# Mutations in a nanobody designed against a Longispora fulva SPOR domain-containing protein

The target was a SPOR domain-containing protein from Longispora fulva.

Target sequence: MTEIARFWNGRLDDAARAEVFIRRHPNGTFEVQATVAGKNRLVEHLTRQRAEALAAALTAGSGWRRVAPARLSR

Starting nanobody (the binder), numbered sequentially along the chain: QVQLVESGGGSVQAGGSLRLSCAASGNTDNIKYMGWFRQGPGKEREGVASILRVFGVTYYTDSVKGRFTISQDNAKNTIYLQMNSLKPEDTAMYFCAGDLSADSDGLLPSDYNYWGRGTQVTVSS

Structure prediction before any mutation:
């Protein structure tokens, strides 16, 4: 499973911090995760197009920025 | 199996408001979208509003934007449709529906797996 995209709402304090992730599974399907104040919510079994549209909807607010995805170790 | 039961329909004058409820029971954990659909006299069933339950992301057909609001109470397995500024053209049988796939646009009737029996909304001029 590969992280394709990561978004951050620009907030540093834990209670307000939110992130959104797009991940690709080995079977070619995608998932979107939102983490808000350390709590995760997840939707799976998406096409790439649907995953990107959902992430855009979740990150439409001010302060959101796309950041570098997590790097896999060798 | 999933069962969907609508309530809150009725008759109102144009400009009025109604609130519809849809209670889901049975094996509901796999329902990804819930939505409201309507069918007016002599018309095809059309999407009105839907919600992707995990994230609370909502979708609306253009004719109801700004007037209707879909919401959910996941503790009660219930969705609502608050209908404000009602018009005679909103007159229809309103149906609750559940879709098992997250990979849909949420407003296409053909994507939905489970359907309620409907509740009538009538808006007089």
């Amino acid at each position: 499973m590969t992280e394709i995209a990561r978004f951050w709402n620009g907030r540093l304090d834990d209670a307000a911090r939110a992130e959104v992730f797009i991940r690709r599974h080995p079977n070619g399907t995608f998932e979107v995760q939102a983490t808000v104040a350390g709590k995760n919510r997840l939707v799976e079994h998406l096409t790439r197009q649907r995953a990107e549209a959902l992430a855009a909807a979740l990150t439409a607010g001010s302060g959101w920025r796309r950041v570098a995805p997590a790097r896999l170790s060798r | 199996q999933v069962q969907l039961v609508e309530s809150g329909g009725g008759s109102v004058q144009a400009g009025g408001s109604l609130r519809l409820s849809c209670a889901a029971s049975g094996n509901t954990d796999n329902i990804k979208y819930m939505g409201w659909f309507r069918q007016g006299p002599g018309k095809e069933r059309e999407g009105v509003a839907s919600i992707l339950r995990v994230f609370g992301v909502t979708y609306y057909t253009d004719s109801v934007k700004g007037r209707f609001t879909i919401s959910q109470d996941n503790a009660k397995n219930t969705i609502y449709l608050q209908m404000n500024s009602l018009k005679p053209e909103d007159t229809a049988m309103y149906f609750c529906a559940g879709d098992l796939s997250a990979d849909s646009d949420g407003l296409l009737p053909s994507d939905y797996n489970y359907w309620g029996r409907g509740t009538q909304v009538t808006v007089s001029s």

All structures and effects on binding reported here came from computation, not from experiment.

## The CDR3 and CDR2 contacts

The binder was first altered by mutating aspartate 103 to glutamate, which greatly loosened its predicted grip relative to the starting design, the initial reference. Asp103, in CDR3, had packed against target Leu46, Thr47 and Arg50 and hydrogen-bonded to Thr47, including its backbone. The mutant could not be placed reliably on the target. Glutamate kept the charge but added a methylene, which may have displaced the carboxylate in this version of the loop.

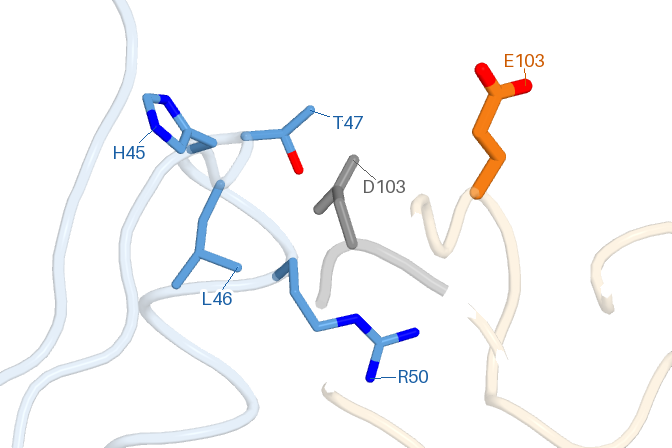
Aspartate 103 to glutamate, overlaid on the reference pose near target Leu46, Thr47 and Arg50, with the old side chain gray, the new one orange and target residues blue. In every panel, a dashed line is a polar contact in that particular model; the description keeps to bonds found in a majority of the models.

The computed outcome for valine 54 to tryptophan, phenylalanine 55 to glutamate and aspartate 103 to threonine was a large loss. In CDR2, Val54 had rested on target Arg41 and Val43, while Phe55 had covered target Val32, Ala34, Arg41, Leu42, Val43, Leu54 and Leu58. No dependable complex emerged. Placing a charge on this mostly nonpolar patch was a plausible cause, although the other two mutations could have contributed.

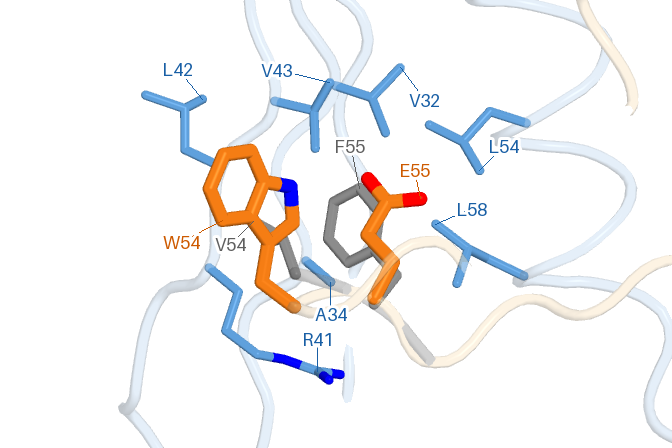
Valine 54 to tryptophan and phenylalanine 55 to glutamate, overlaid on the reference pose near target Val32, Arg41, Val43 and Leu58.

The serine 104 to threonine mutant looked, in the model, like a far worse binder than the reference, and its position on the target was uncertain. Ser104 had hydrogen-bonded to target Arg50 through its backbone. Threonine could in principle do the same, so that contact did not explain the loss.

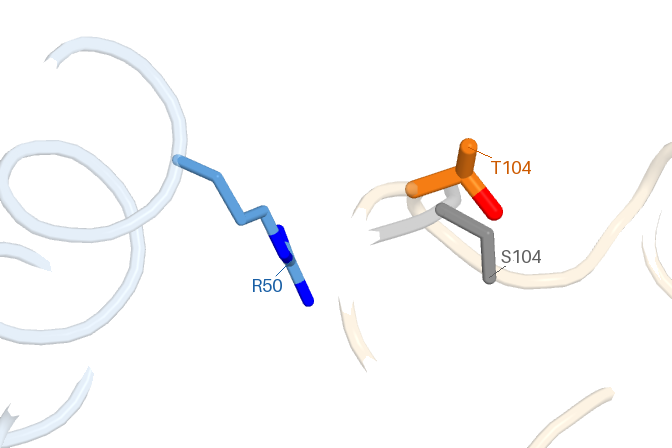
Serine 104 to threonine, beside target Arg50.

## CDR2 and the nonpolar patch

The valine 57 to isoleucine mutant was expected to bind about as well as the reference. Both side chains packed against target Leu58, and the backbone of binder Ala102 gained a hydrogen bond to target Arg50. The extra carbon was accommodated without evident benefit, and the starting design remained the reference.

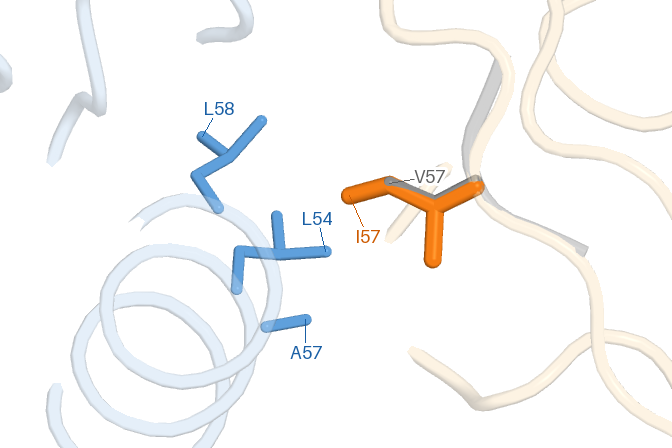
Valine 57 to isoleucine, beside target Leu54, Ala57 and Leu58.

With leucine 52 to methionine, valine 54 to isoleucine and aspartate 105 to asparagine, the binder likely ranked far below the reference. Binder Leu52 had lain against target Leu54, and binder Val54 against target Arg41 and Val43, while Asp105 had only grazed target Arg50. The mutant had no well-defined binding mode. Altered nonpolar shapes or the lost negative charge could have been responsible.

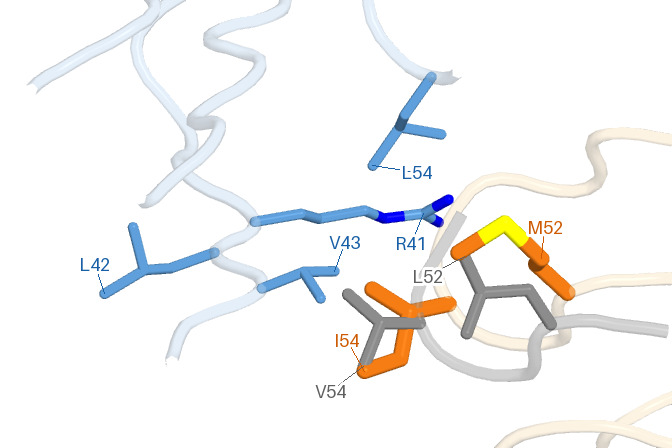
Leucine 52 to methionine and valine 54 to isoleucine, near target Arg41, Val43 and Leu54.

## CDR3 at target Thr47 and Arg50

Mutating the binder's aspartate 103 to glycine sharply loosened its modelled grip, leaving no trustworthy complex. Glycine removed the side chain that had reached target Leu46, Thr47 and Arg50, and probably made the loop more flexible as well.

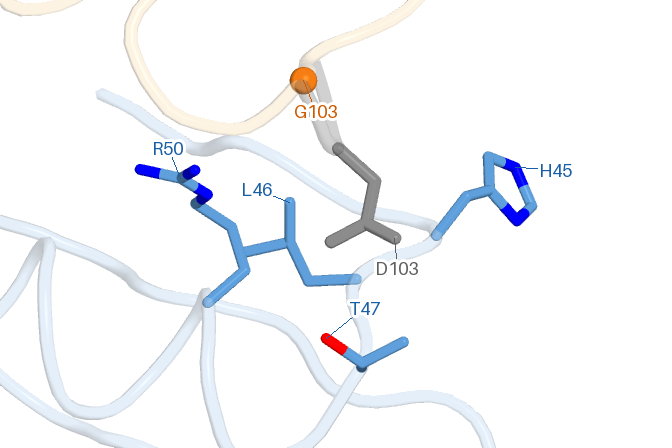
Aspartate 103 to glycine, overlaid on the reference pose near target Leu46, Thr47 and Arg50.

For aspartate 99 to leucine, aspartate 103 to glutamate and serine 104 to threonine together, the predicted outcome was a gain, and this mutant became the reference. Binder position 99 had no stable target contact before or after. Glu103 gave up the aspartate's hydrogen bonds to target Thr47 and only brushed target His45 and Arg50. Thr104 kept the backbone hydrogen bond to Arg50, and binder Ala102 added another.

The mutations at 103 and 104 had each been very unfavorable alone, so their effects depended on context. Leu99 may have changed how CDR3 was supported, or the two neighbors may have compensated for each other; no mutant separated these possibilities.

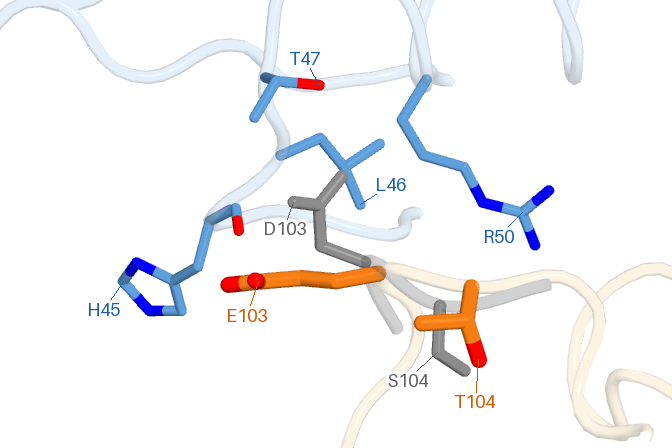
Aspartate 103 to glutamate and serine 104 to threonine, near target His45, Thr47 and Arg50.

## Around target Leu54 and Leu58

The mutant combining leucine 52 to alanine, phenylalanine 55 to glycine and valine 57 to isoleucine looked like a much poorer binder in the prediction, with no settled placement. Binder Leu52 had contacted target Leu54, Phe55 had spanned the patch from target Val32 to Leu58, and Val57 had also met Leu58. Since Ile57 had been tolerated earlier, the nonpolar bulk removed at 52 and 55 was the likelier cause.

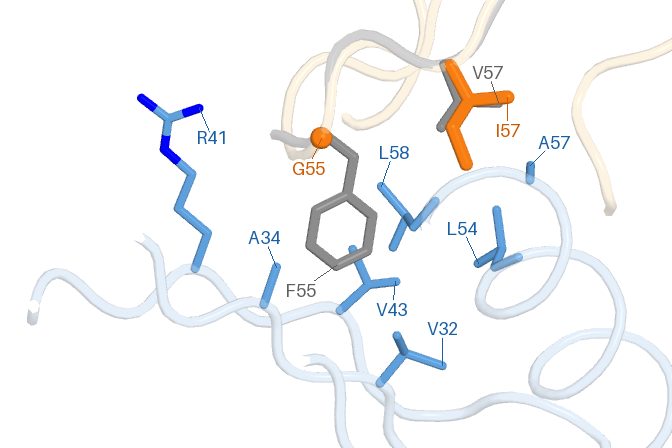
Phenylalanine 55 to glycine and valine 57 to isoleucine, overlaid on the reference pose near target Val32, Val43 and Leu58.

A mutant carrying tyrosine 33 to valine, valine 57 to isoleucine and aspartate 105 to threonine was predicted to bind more tightly than the reference, and replaced it. Binder Ile57 reached target Ala57 as well as Leu58. In CDR1, Val33 lost the tyrosine's hydrogen bond to target Arg50 and made no lasting contact, while Thr105, like the aspartate, scarcely met Arg50. Binder Phe55 also lost contact with target Leu42. Broader packing by Ile57 may have helped, but that mutation had been neutral alone, so the gain could be assigned only to the set.

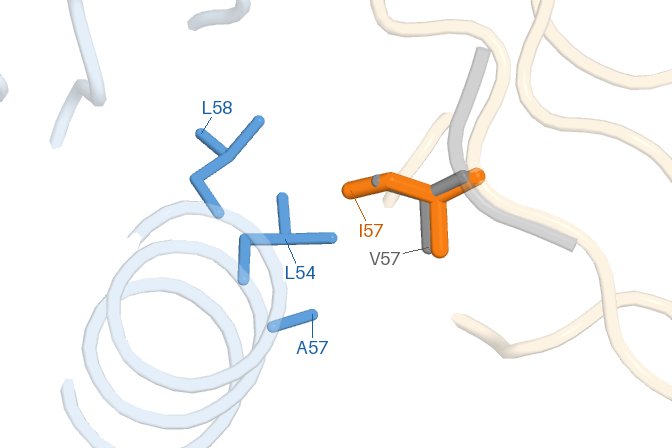
Valine 57 to isoleucine, with target Leu54, Ala57 and Leu58.

With leucine 52 to methionine, alanine 102 to isoleucine and threonine 105 to serine, the binder probably fell far below the reference. Its Leu52 had packed on target Leu54, the Ala102 backbone had bonded to target Arg50, and Thr105 had been peripheral. The mutant's orientation was unresolved. A branched side chain at 102 may have crowded the loop, although Met52 had also appeared in an earlier large loss.

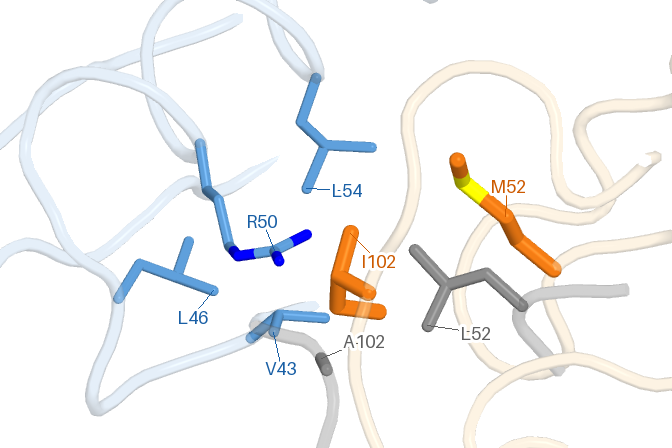
Leucine 52 to methionine and alanine 102 to isoleucine, near target Val43, Leu46, Arg50 and Leu54.

Changing the binder's isoleucine 57 to serine greatly weakened its computed hold. Ile57 had packed against target Ala57 and Leu58, whereas the mutant could not be docked with confidence. Valine and isoleucine had both served here, suggesting that this helical surface needed a nonpolar partner that a small, polar serine could not supply.

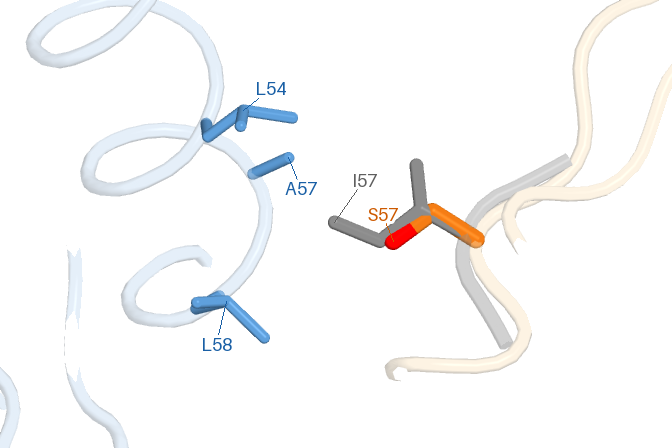
Isoleucine 57 to serine, overlaid on the reference pose near target Ala57 and Leu58.

## Target Arg50 and the adjoining surface

The modelled result of alanine 102 to valine, glutamate 103 to lysine and threonine 104 to phenylalanine was a heavy loss, without a reliable complex. Binder Ala102 and Thr104 had both made backbone hydrogen bonds to target Arg50, and Glu103 had lightly touched target His45, Leu46 and Arg50. Lysine may have been repelled by the arginine, and the larger flanking residues may have distorted the backbone that held it.

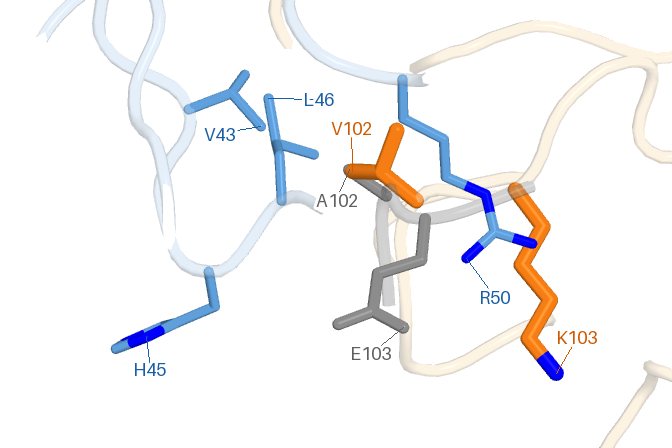
Alanine 102 to valine and glutamate 103 to lysine, near target His45, Leu46 and Arg50.

The mutant with phenylalanine 55 to histidine, isoleucine 57 to valine and glutamate 103 to threonine appeared by computation to be a far weaker binder, and its placement was doubtful. Binder Phe55 had covered target Val32, Ala34, Arg41, Val43 and Leu58, with Ile57 alongside on Ala57 and Leu58. Histidine kept a ring but was probably too polar for this patch. The shorter residue at 57 and the lost charge at 103 could also have mattered.

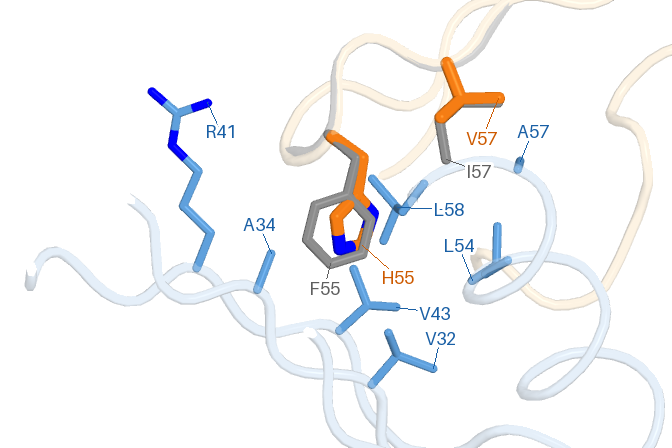
Phenylalanine 55 to histidine and isoleucine 57 to valine, overlaid on the reference pose near target Val32, Val43, Ala57 and Leu58.

The leucine 52 to isoleucine mutant was expected to bind much less tightly than the reference. Binder Leu52 had packed against target Leu54, but no clear arrangement was found for its isomer. Because only the branching differed, side-chain shape seemed to matter here in addition to hydrophobicity.

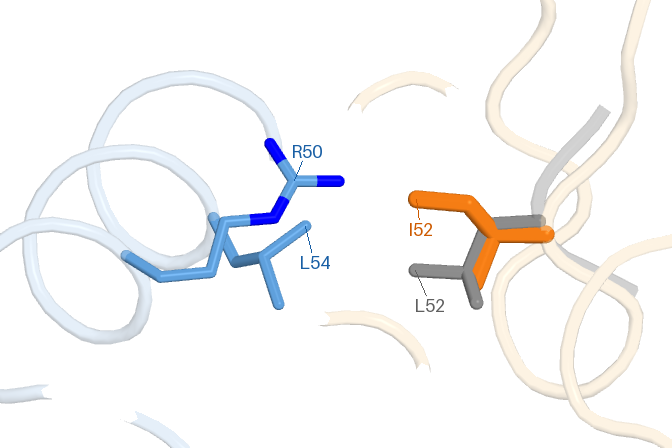
Leucine 52 to isoleucine, beside target Arg50 and Leu54.

With glutamate 103 to tryptophan, the binder likely ranked far beneath the reference, and the complex was poorly defined. Glu103 had made only light contact with target His45, Leu46 and Arg50. Even so, a bulky, uncharged ring apparently suited this site less well than a carboxylate near the arginine.

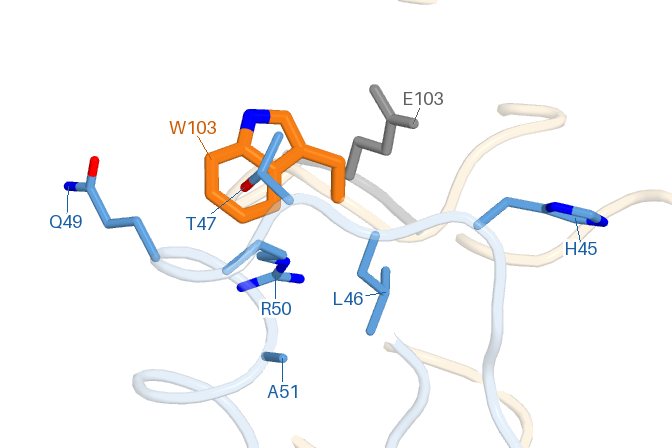
Glutamate 103 to tryptophan, overlaid on the reference pose near target His45, Leu46, Thr47 and Arg50.

The binder was next altered by leucine 52 to isoleucine, tyrosine 59 to phenylalanine and alanine 102 to valine, which severely loosened its predicted grip and left its placement uncertain. Tyr59 and the Ala102 backbone had each hydrogen-bonded to target Arg50, and phenylalanine lacked the tyrosine's hydroxyl. However, Ile52, opposite target Leu54, had caused a large loss alone, so the cost of the other two mutations was unknown.

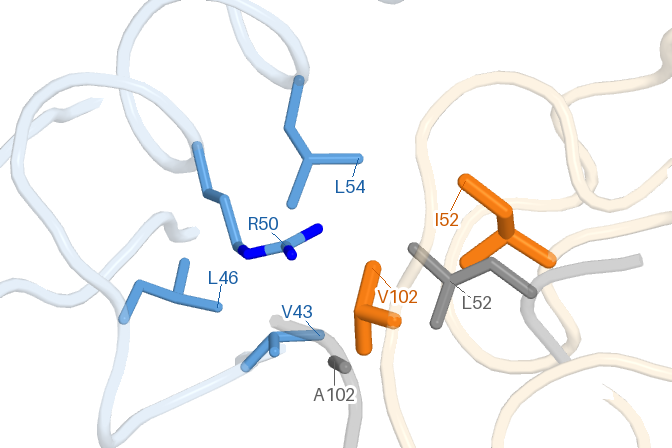
Leucine 52 to isoleucine and alanine 102 to valine, near target Leu46, Arg50 and Leu54.

## The CDR3 loop and binder Phe55

The computed outcome for proline 109 to alanine was a gain, making this mutant the reference. Neither residue at this CDR3 position had a persistent target contact, and binder Ile57 lost its packing on target Ala57. These contacts did not account for the improvement. Removing the proline's backbone constraint may have let CDR3 settle more favorably.

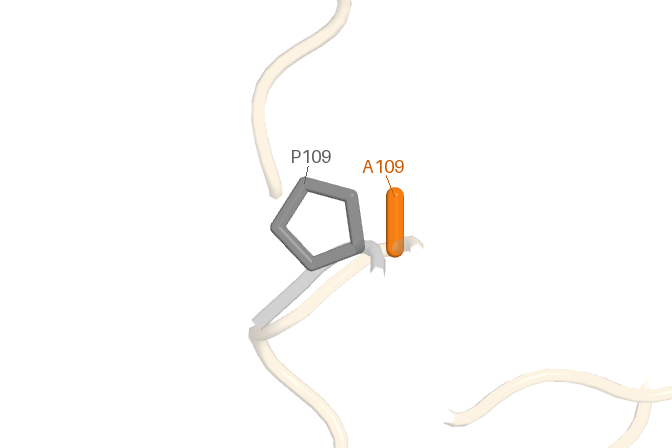
Proline 109 to alanine, with no target residue close enough to be drawn.

The mutant with phenylalanine 55 to valine, glutamate 103 to lysine and threonine 105 to lysine looked like a far worse binder in the model, with no credible docking arrangement. In this reference, binder Glu103 had hydrogen-bonded to target Thr47 and, through its backbone, to Arg50, which Thr105 only skimmed. The two lysines brought positive charge near that arginine, while valine could cover less of the patch occupied by Phe55. Either effect could have contributed.

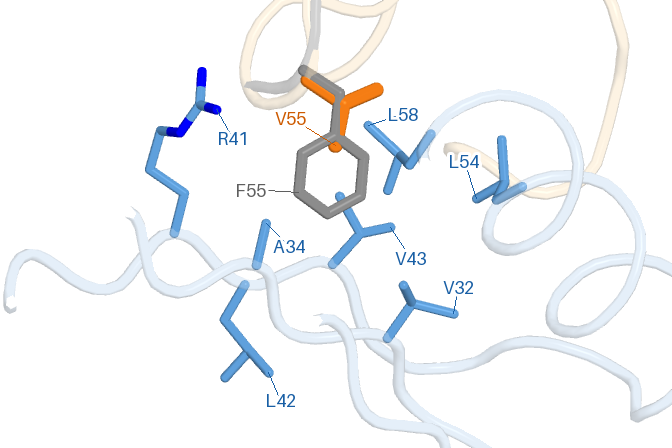
Phenylalanine 55 to valine, overlaid on the reference pose near target Val32, Ala34, Val43 and Leu58.

## The resulting interface

The best design was the proline 109 to alanine mutant, which also carried Val33, Ile57, Leu99, Glu103, Thr104 and Thr105. It was predicted to bind far better than the starting design, with a confidently modelled interface.

Final sequence: QVQLVESGGGSVQAGGSLRLSCAASGNTDNIKVMGWFRQGPGKEREGVASILRVFGITYYTDSVKGRFTISQDNAKNTIYLQMNSLKPEDTAMYFCAGLLSAETTGLLASDYNYWGRGTQVTVSS

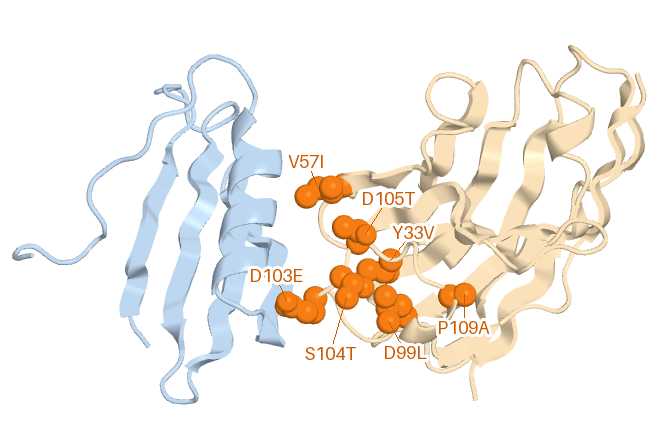
The final complex, with the target pale blue, the binder pale orange and side chains differing from the start shown as orange spheres.

The predictions favored a closely fitted nonpolar CDR2. Binder Phe55 covered strand residues Val32, Ala34, Arg41 and Val43 of the target, together with helical Leu58. Binder Val54 packed on target Arg41 and Val43 and made a backbone hydrogen bond to Arg41. Leucine was preferred at binder position 52, against target Leu54, and isoleucine or valine at 57, against target Leu58. Isoleucine at 52 and serine at 57 were each very unfavorable, as was every combination that replaced Phe55.

The predictions also favored hydrogen-bond partners around target Arg50, supplied by binder Tyr59 and the backbone of residues 102 to 104. Position 103 suited an acidic side chain able to reach target Thr47, with aspartate or glutamate depending on the surrounding loop. Glycine and tryptophan there were disfavored, as were combinations containing lysine at 103 or a larger residue at 102. Two of the predicted gains involved CDR3 positions without steady target contact, 99 and 109, suggesting that the residues shaping the loop mattered alongside those that met the target.